Mutating an antibody Fv against a Peronosporaceae ABM domain-containing protein

The target is an ABM domain-containing protein from Peronosporaceae: MVYTIVVNLHAKDGKDVEEQLRVKLAEASQTYSKDAGVIGWHPMQNTSDARKWTIIERYDQESSVVHHRENPEYKAFAGALIALLENGQESLDVHQFKEL

The starting Fv (numbered sequentially along each chain, with H: for heavy, L: for light and no prefix for target residues) is: VH: QVQLVQSGAEVKKPGASVKVSCKASGYTNTKARLHWVRQAPGQGLEWMGWIRPSDGETNYAQKVQGRVTMTADTSTSTAYMDLRSLRSDDTAVYYCARPNVEEGEHVWGQGTTVTVSS VL: DIVMTQTPLSLSVTPGQPASISCKSSQSYLSAVELPLKYWYLQKPGQPPQLLIYEASERFSGVPDRFSGSGSGTDFTLKISRVEAEDVGIYYCMQFINRVVTFGQGTKVEIK

All structures and binding effects here come from computed models of the complex, not from measurements.

The first candidate, L:L30F, seems to help predicted binding. In CDR-L1, L:Leu30 rests against Arg69 and makes a backbone hydrogen bond to it. Phenylalanine keeps only the packing, perhaps offering the arginine a broader surface, while H:Asn100 gains a hydrogen bond to Glu90 and L:Asn98 meets Gln96. This becomes the working design.

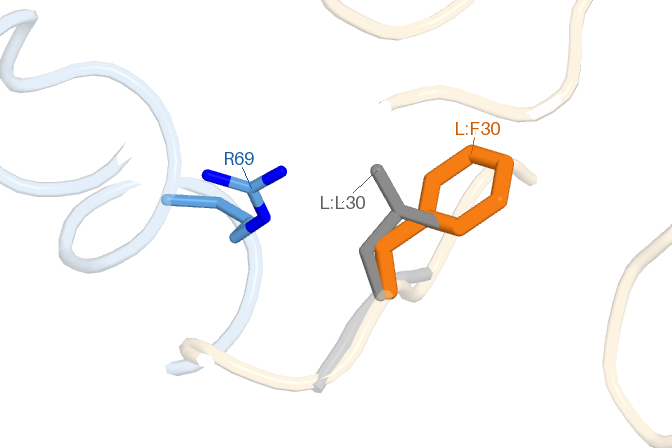
L:L30F beside Arg69, with the old side chain gray, the new one orange and the target blue. These views use one predicted model apiece and draw its polar contacts as dashes; the text follows the consensus of the predictions, so the two can differ.

The L:A32S variant is predicted to bind worse. L:Ala32 sits against Tyr32 and Trp41, whereas serine hydrogen-bonds to Trp41 and His68. Elsewhere, L:Tyr29 loses Glu62 and H:Asn100 loses Glu90, which may outweigh the new bonds. Alanine stays.

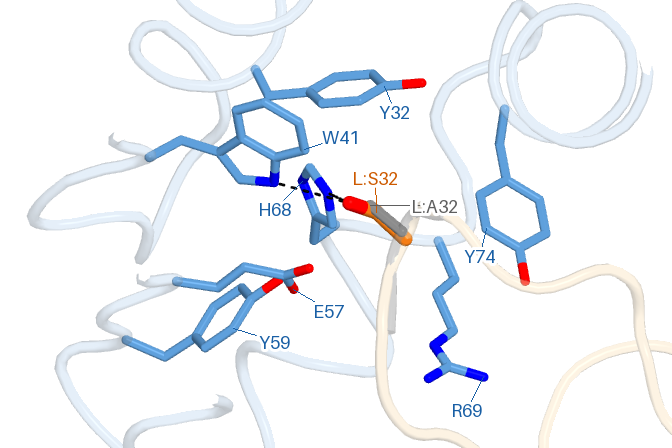
L:A32S among Tyr32, Trp41, Glu57, His68 and Tyr74.

With L:S31Q/L:A32F introduced, computed affinity holds about steady. Glutamine gives up the hydrogen bond from L:Ser31 to Glu57, and phenylalanine leaves the alanine's site for a hydrophobic pocket including Val7, Phe77, Leu81 and Leu92. The pose shifts, so new burial may simply offset lost contacts. Neither mutation is kept.

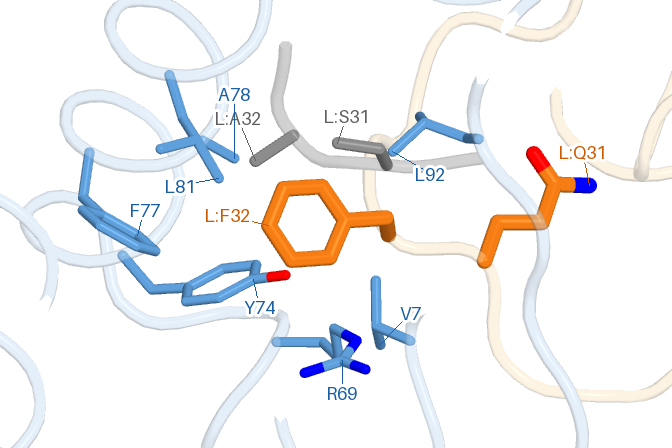
L:S31Q/L:A32F near Val7, Arg69, Phe77 and Leu81, with the old binder laid onto the new pose.

Predicted affinity after L:L37Q/L:R99N is improved. L:Leu37 leaned on Gln89, which glutamine only grazes. In CDR-L3, L:Arg99 had a salt bridge to Asp93 and contact with His95; asparagine instead hydrogen-bonds to the backbone of Val94. A short amide may suit this strand better, though neither mutation is tested alone. Both enter the working design.

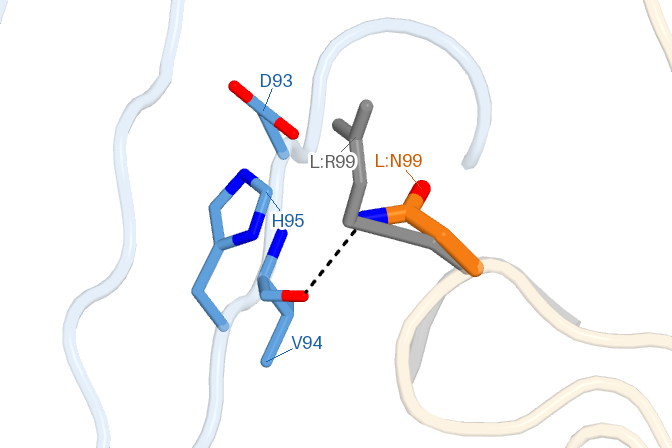
L:R99N beside Asp93, Val94 and His95.

L:S31W/L:E34W seems to hurt modelled binding badly. Both original residues made backbone hydrogen bonds to Arg69, and these vanish along with the serine's bond to Glu57. L:Trp31 lies against Ile5 and Gln96, while L:Trp34 enters the hydrophobic pocket. The pose moves and L:Tyr29 loses its contact with Tyr3 and its bond to Glu62, suggesting that the rings fit only by displacing the loop. The pair is dropped.

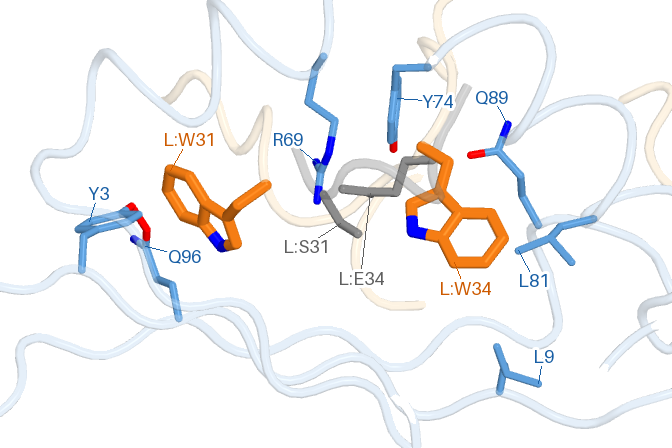
L:S31W/L:E34W with Leu9, Arg69, Tyr74, Leu81 and Gln96.

For L:I97Q/L:N98L, the modelled interface binds far worse. L:Ile97 hardly reached Gln96, and glutamine finds no lasting partner. L:Asn98 hydrogen-bonded to the Gln96 backbone, which a leucine side chain cannot do, and L:Tyr29 also loses its backbone bond there. Lost bonding along this strand is a plausible cause, and the working design stands.

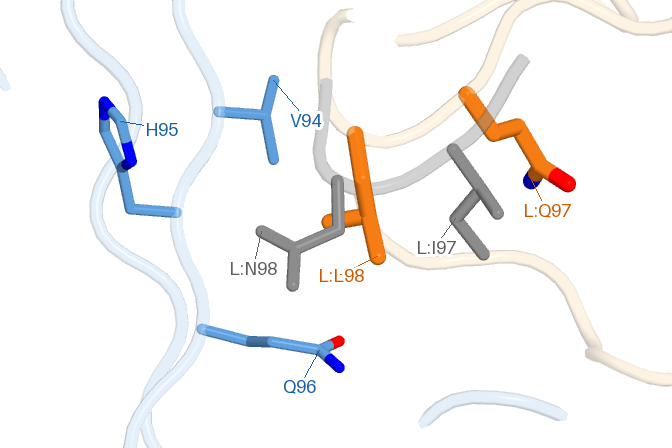
L:I97Q/L:N98L alongside Val94, His95 and Gln96.

With L:Y29Q/L:S31K, predicted affinity falls sharply. L:Tyr29 covered Tyr3, Glu62, Val65 and Val66, while L:Ser31 bonded to Glu57. The variant cannot be placed reliably, so there are no new contacts to interpret. Removing the ring or crowding the serine's site could each be responsible, and neither mutation is retained.

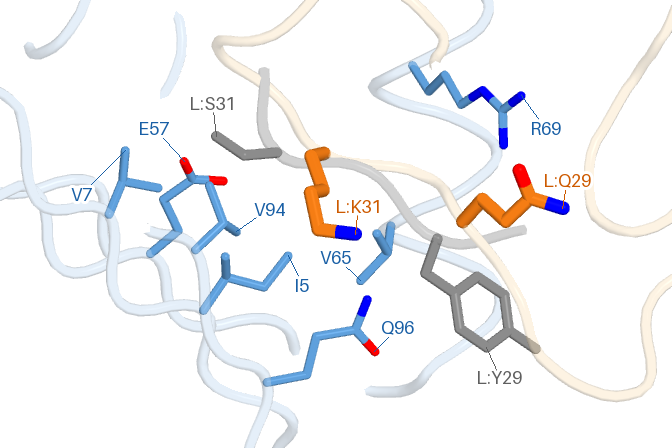
L:Y29Q/L:S31K with Glu57, Val65, Arg69 and Gln96.

Computed affinity after H:A32R is reduced. In CDR-H1, H:Ala32 touches Glu90; arginine keeps that contact and adds Asn87, but forms no salt bridge. The contacts do not explain the decline, and alanine remains.

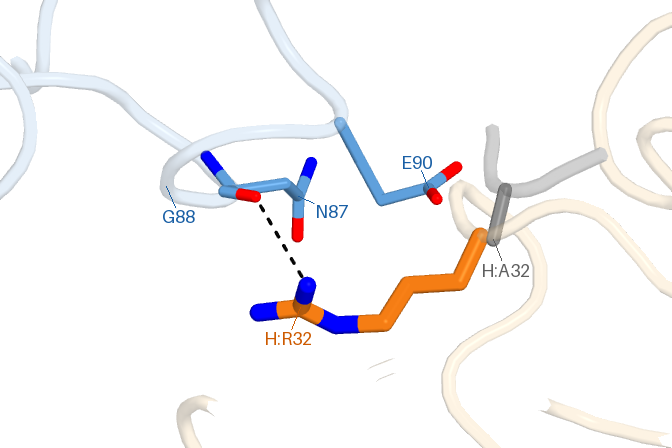
H:A32R next to Asn87, Gly88 and Glu90.

L:S31D/L:N99E looks very damaging to predicted binding. The original residues bonded to Glu57 and the Val94 backbone, respectively, and the variant has no trustworthy placement. Repulsion is a reasonable guess, since the new carboxylates would lie near Glu57 and Asp93 in the earlier pose. The candidate is discarded.

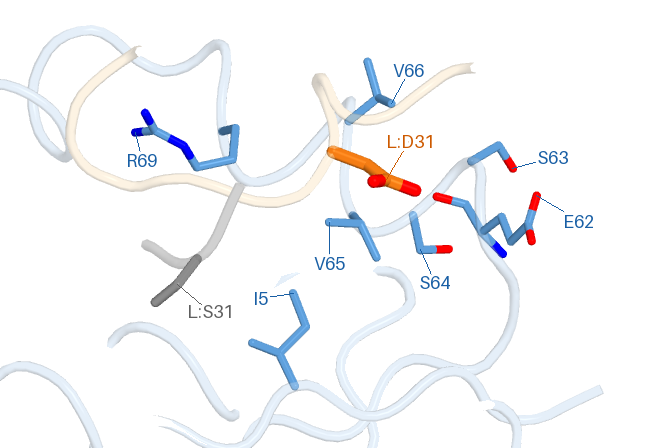
L:S31D laid onto the earlier design's pose, near Ile5, Glu62, Val65 and Arg69.

L:A32S, now on the background carrying L:L37Q/L:R99N, is predicted to bind about the same. Serine again hydrogen-bonds to Trp41 and His68, and here trades alanine's packing against Tyr32 and Trp41 for His68 and Tyr74. It brings no gain on either background, perhaps because the bonds at best repay the cost of burying a hydroxyl. The working design keeps alanine.

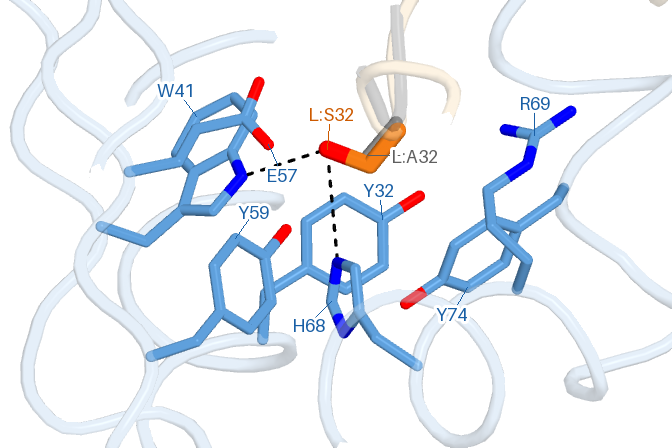
L:A32S on this background, with Tyr32, Trp41, His68 and Tyr74.

With H:N29Y in place, expected affinity stays roughly level. H:Asn29 hydrogen-bonded to Asn87, while tyrosine makes no consistent contact. New interactions elsewhere, including a salt bridge from L:Glu58 to Lys75, may compensate. The mutation is not carried forward.

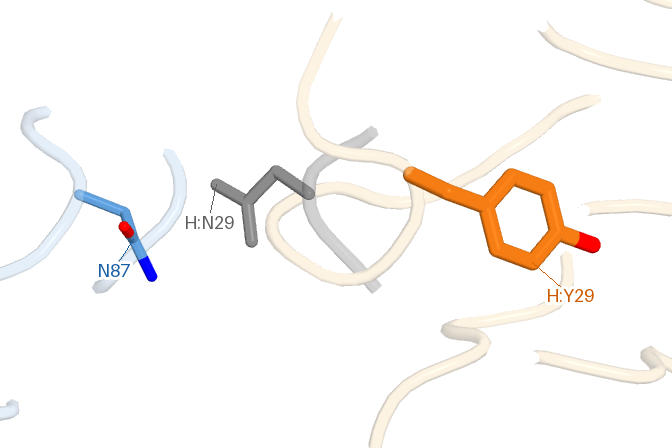
H:N29Y with Asn87.

Modelled affinity after L:F30L/L:P36E is improved. The restored leucine still lies against Arg69. L:Pro36 only brushed Arg69 and Lys75, whereas glutamate forms a salt bridge with Arg69. Hydrogen bonds from H:Asn100 to Glu90 and from the L:Ala32 backbone to Glu57 also return. The charge pairing is an attractive explanation, although it is not isolated from the reversion. This becomes the working design.

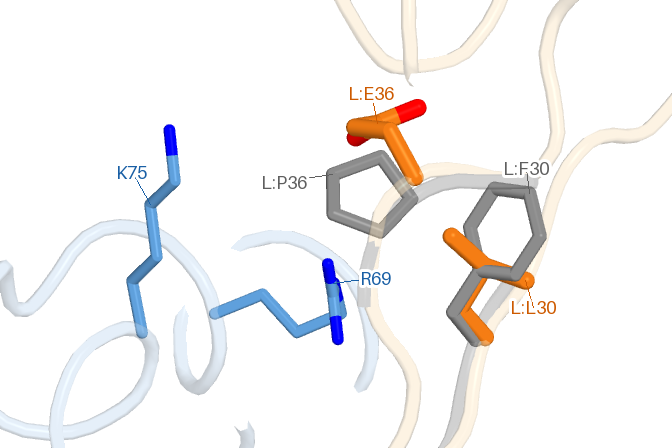
L:F30L/L:P36E with Arg69 and Lys75.

H:N29S/L:S31N seems to weaken predicted binding greatly. H:Ser29 preserves the bond to Asn87. L:Asn31 still bonds to Glu57 and now presses against Ile5, but the backbone bond to Arg69 goes, and L:Val33 loses Leu92. Even this modestly larger side chain may unsettle CDR-L1, though the heavy-chain mutation could contribute. Both are dropped.

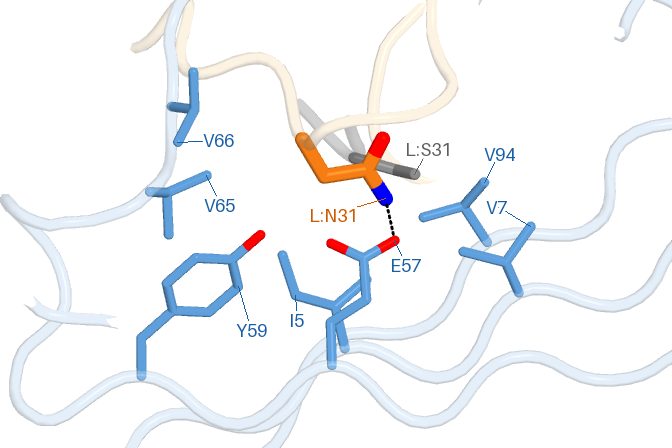
L:S31N among Ile5, Val7, Glu57 and Tyr59.

The L:E34D variant is computed to bind far worse. L:Glu34 lay against Val94 and made a backbone hydrogen bond to Arg69. Aspartate has the same charge but is one methylene shorter and only skims the target, while H:Arg33 loses its bond to the Leu92 backbone. Charge alone appears insufficient, and glutamate stays.

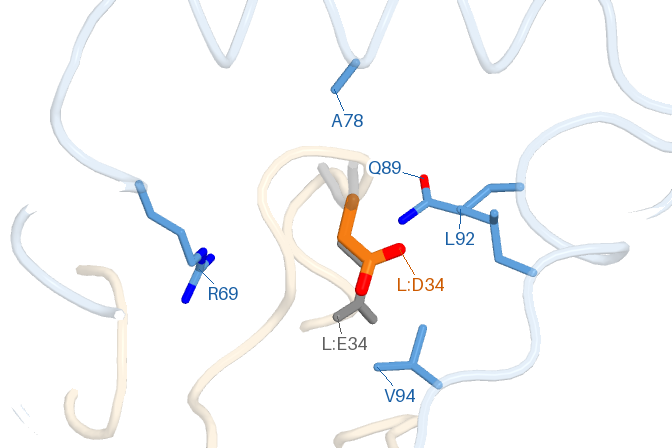
L:E34D with Arg69, Ala78, Gln89, Leu92 and Val94.

With L:E34G introduced, predicted affinity drops steeply. Glycine retains the backbone bond to Arg69 but has no side chain to meet Val94, and H:Arg33 again loses Leu92. Together with the aspartate result, this suggests that glutamate's reach matters. The mutation is rejected.

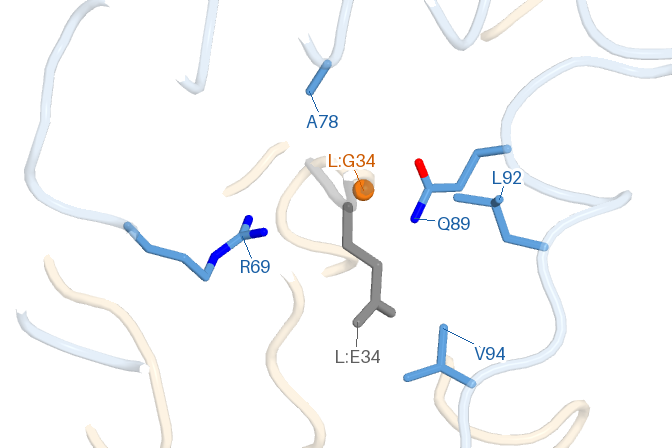
L:E34G with Arg69, Ala78, Gln89, Leu92 and Val94.

The best design overall carries L:P36E/L:L37Q/L:R99N, has a confidently modelled interface and is predicted to bind far better than the start: VH: QVQLVQSGAEVKKPGASVKVSCKASGYTNTKARLHWVRQAPGQGLEWMGWIRPSDGETNYAQKVQGRVTMTADTSTSTAYMDLRSLRSDDTAVYYCARPNVEEGEHVWGQGTTVTVSS VL: DIVMTQTPLSLSVTPGQPASISCKSSQSYLSAVELEQKYWYLQKPGQPPQLLIYEASERFSGVPDRFSGSGSGTDFTLKISRVEAEDVGIYYCMQFINNVVTFGQGTKVEIK

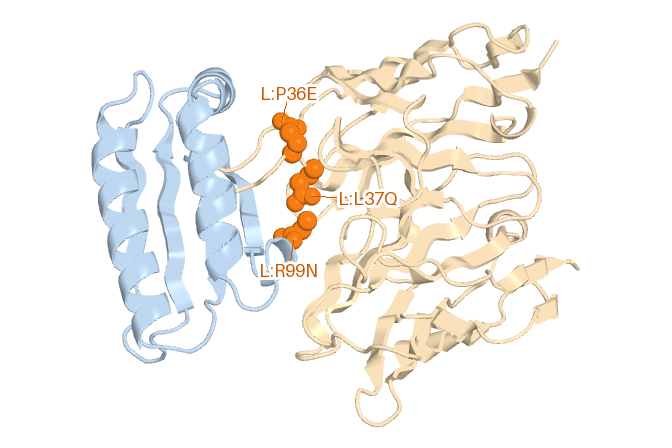
The final complex, with the target pale blue, the binder pale orange and side chains that differ from the start as orange spheres.

The predictions favor a binder that works mainly through CDR-L1. That means an aromatic L:Tyr29 over Tyr3, Val65 and Val66, a small polar L:Ser31 at Glu57, and a compact L:Ala32 beside Trp41. Hydrophobic L:Val33 and L:Leu35 meet the pocket and Ile82, the full length of L:Glu34 reaches Val94, and acidic L:Glu36 pairs with Arg69. In CDR-L3, the models favor the short amides L:Asn98 and L:Asn99 along the backbone of Gln96 and Val94. H:Arg33, never mutated here, adds salt bridges to Glu90 and Asp93.

Several of these preferences rest on paired mutations, and the clearest single warning is against shortening L:Glu34. The predictions also discourage larger or charged replacements for L:Ser31, arginine in place of H:Ala32, removing the L:Tyr29 ring or the CDR-L3 amides, and filling the pocket with large aromatics at the expense of the loop's existing hydrogen bonds.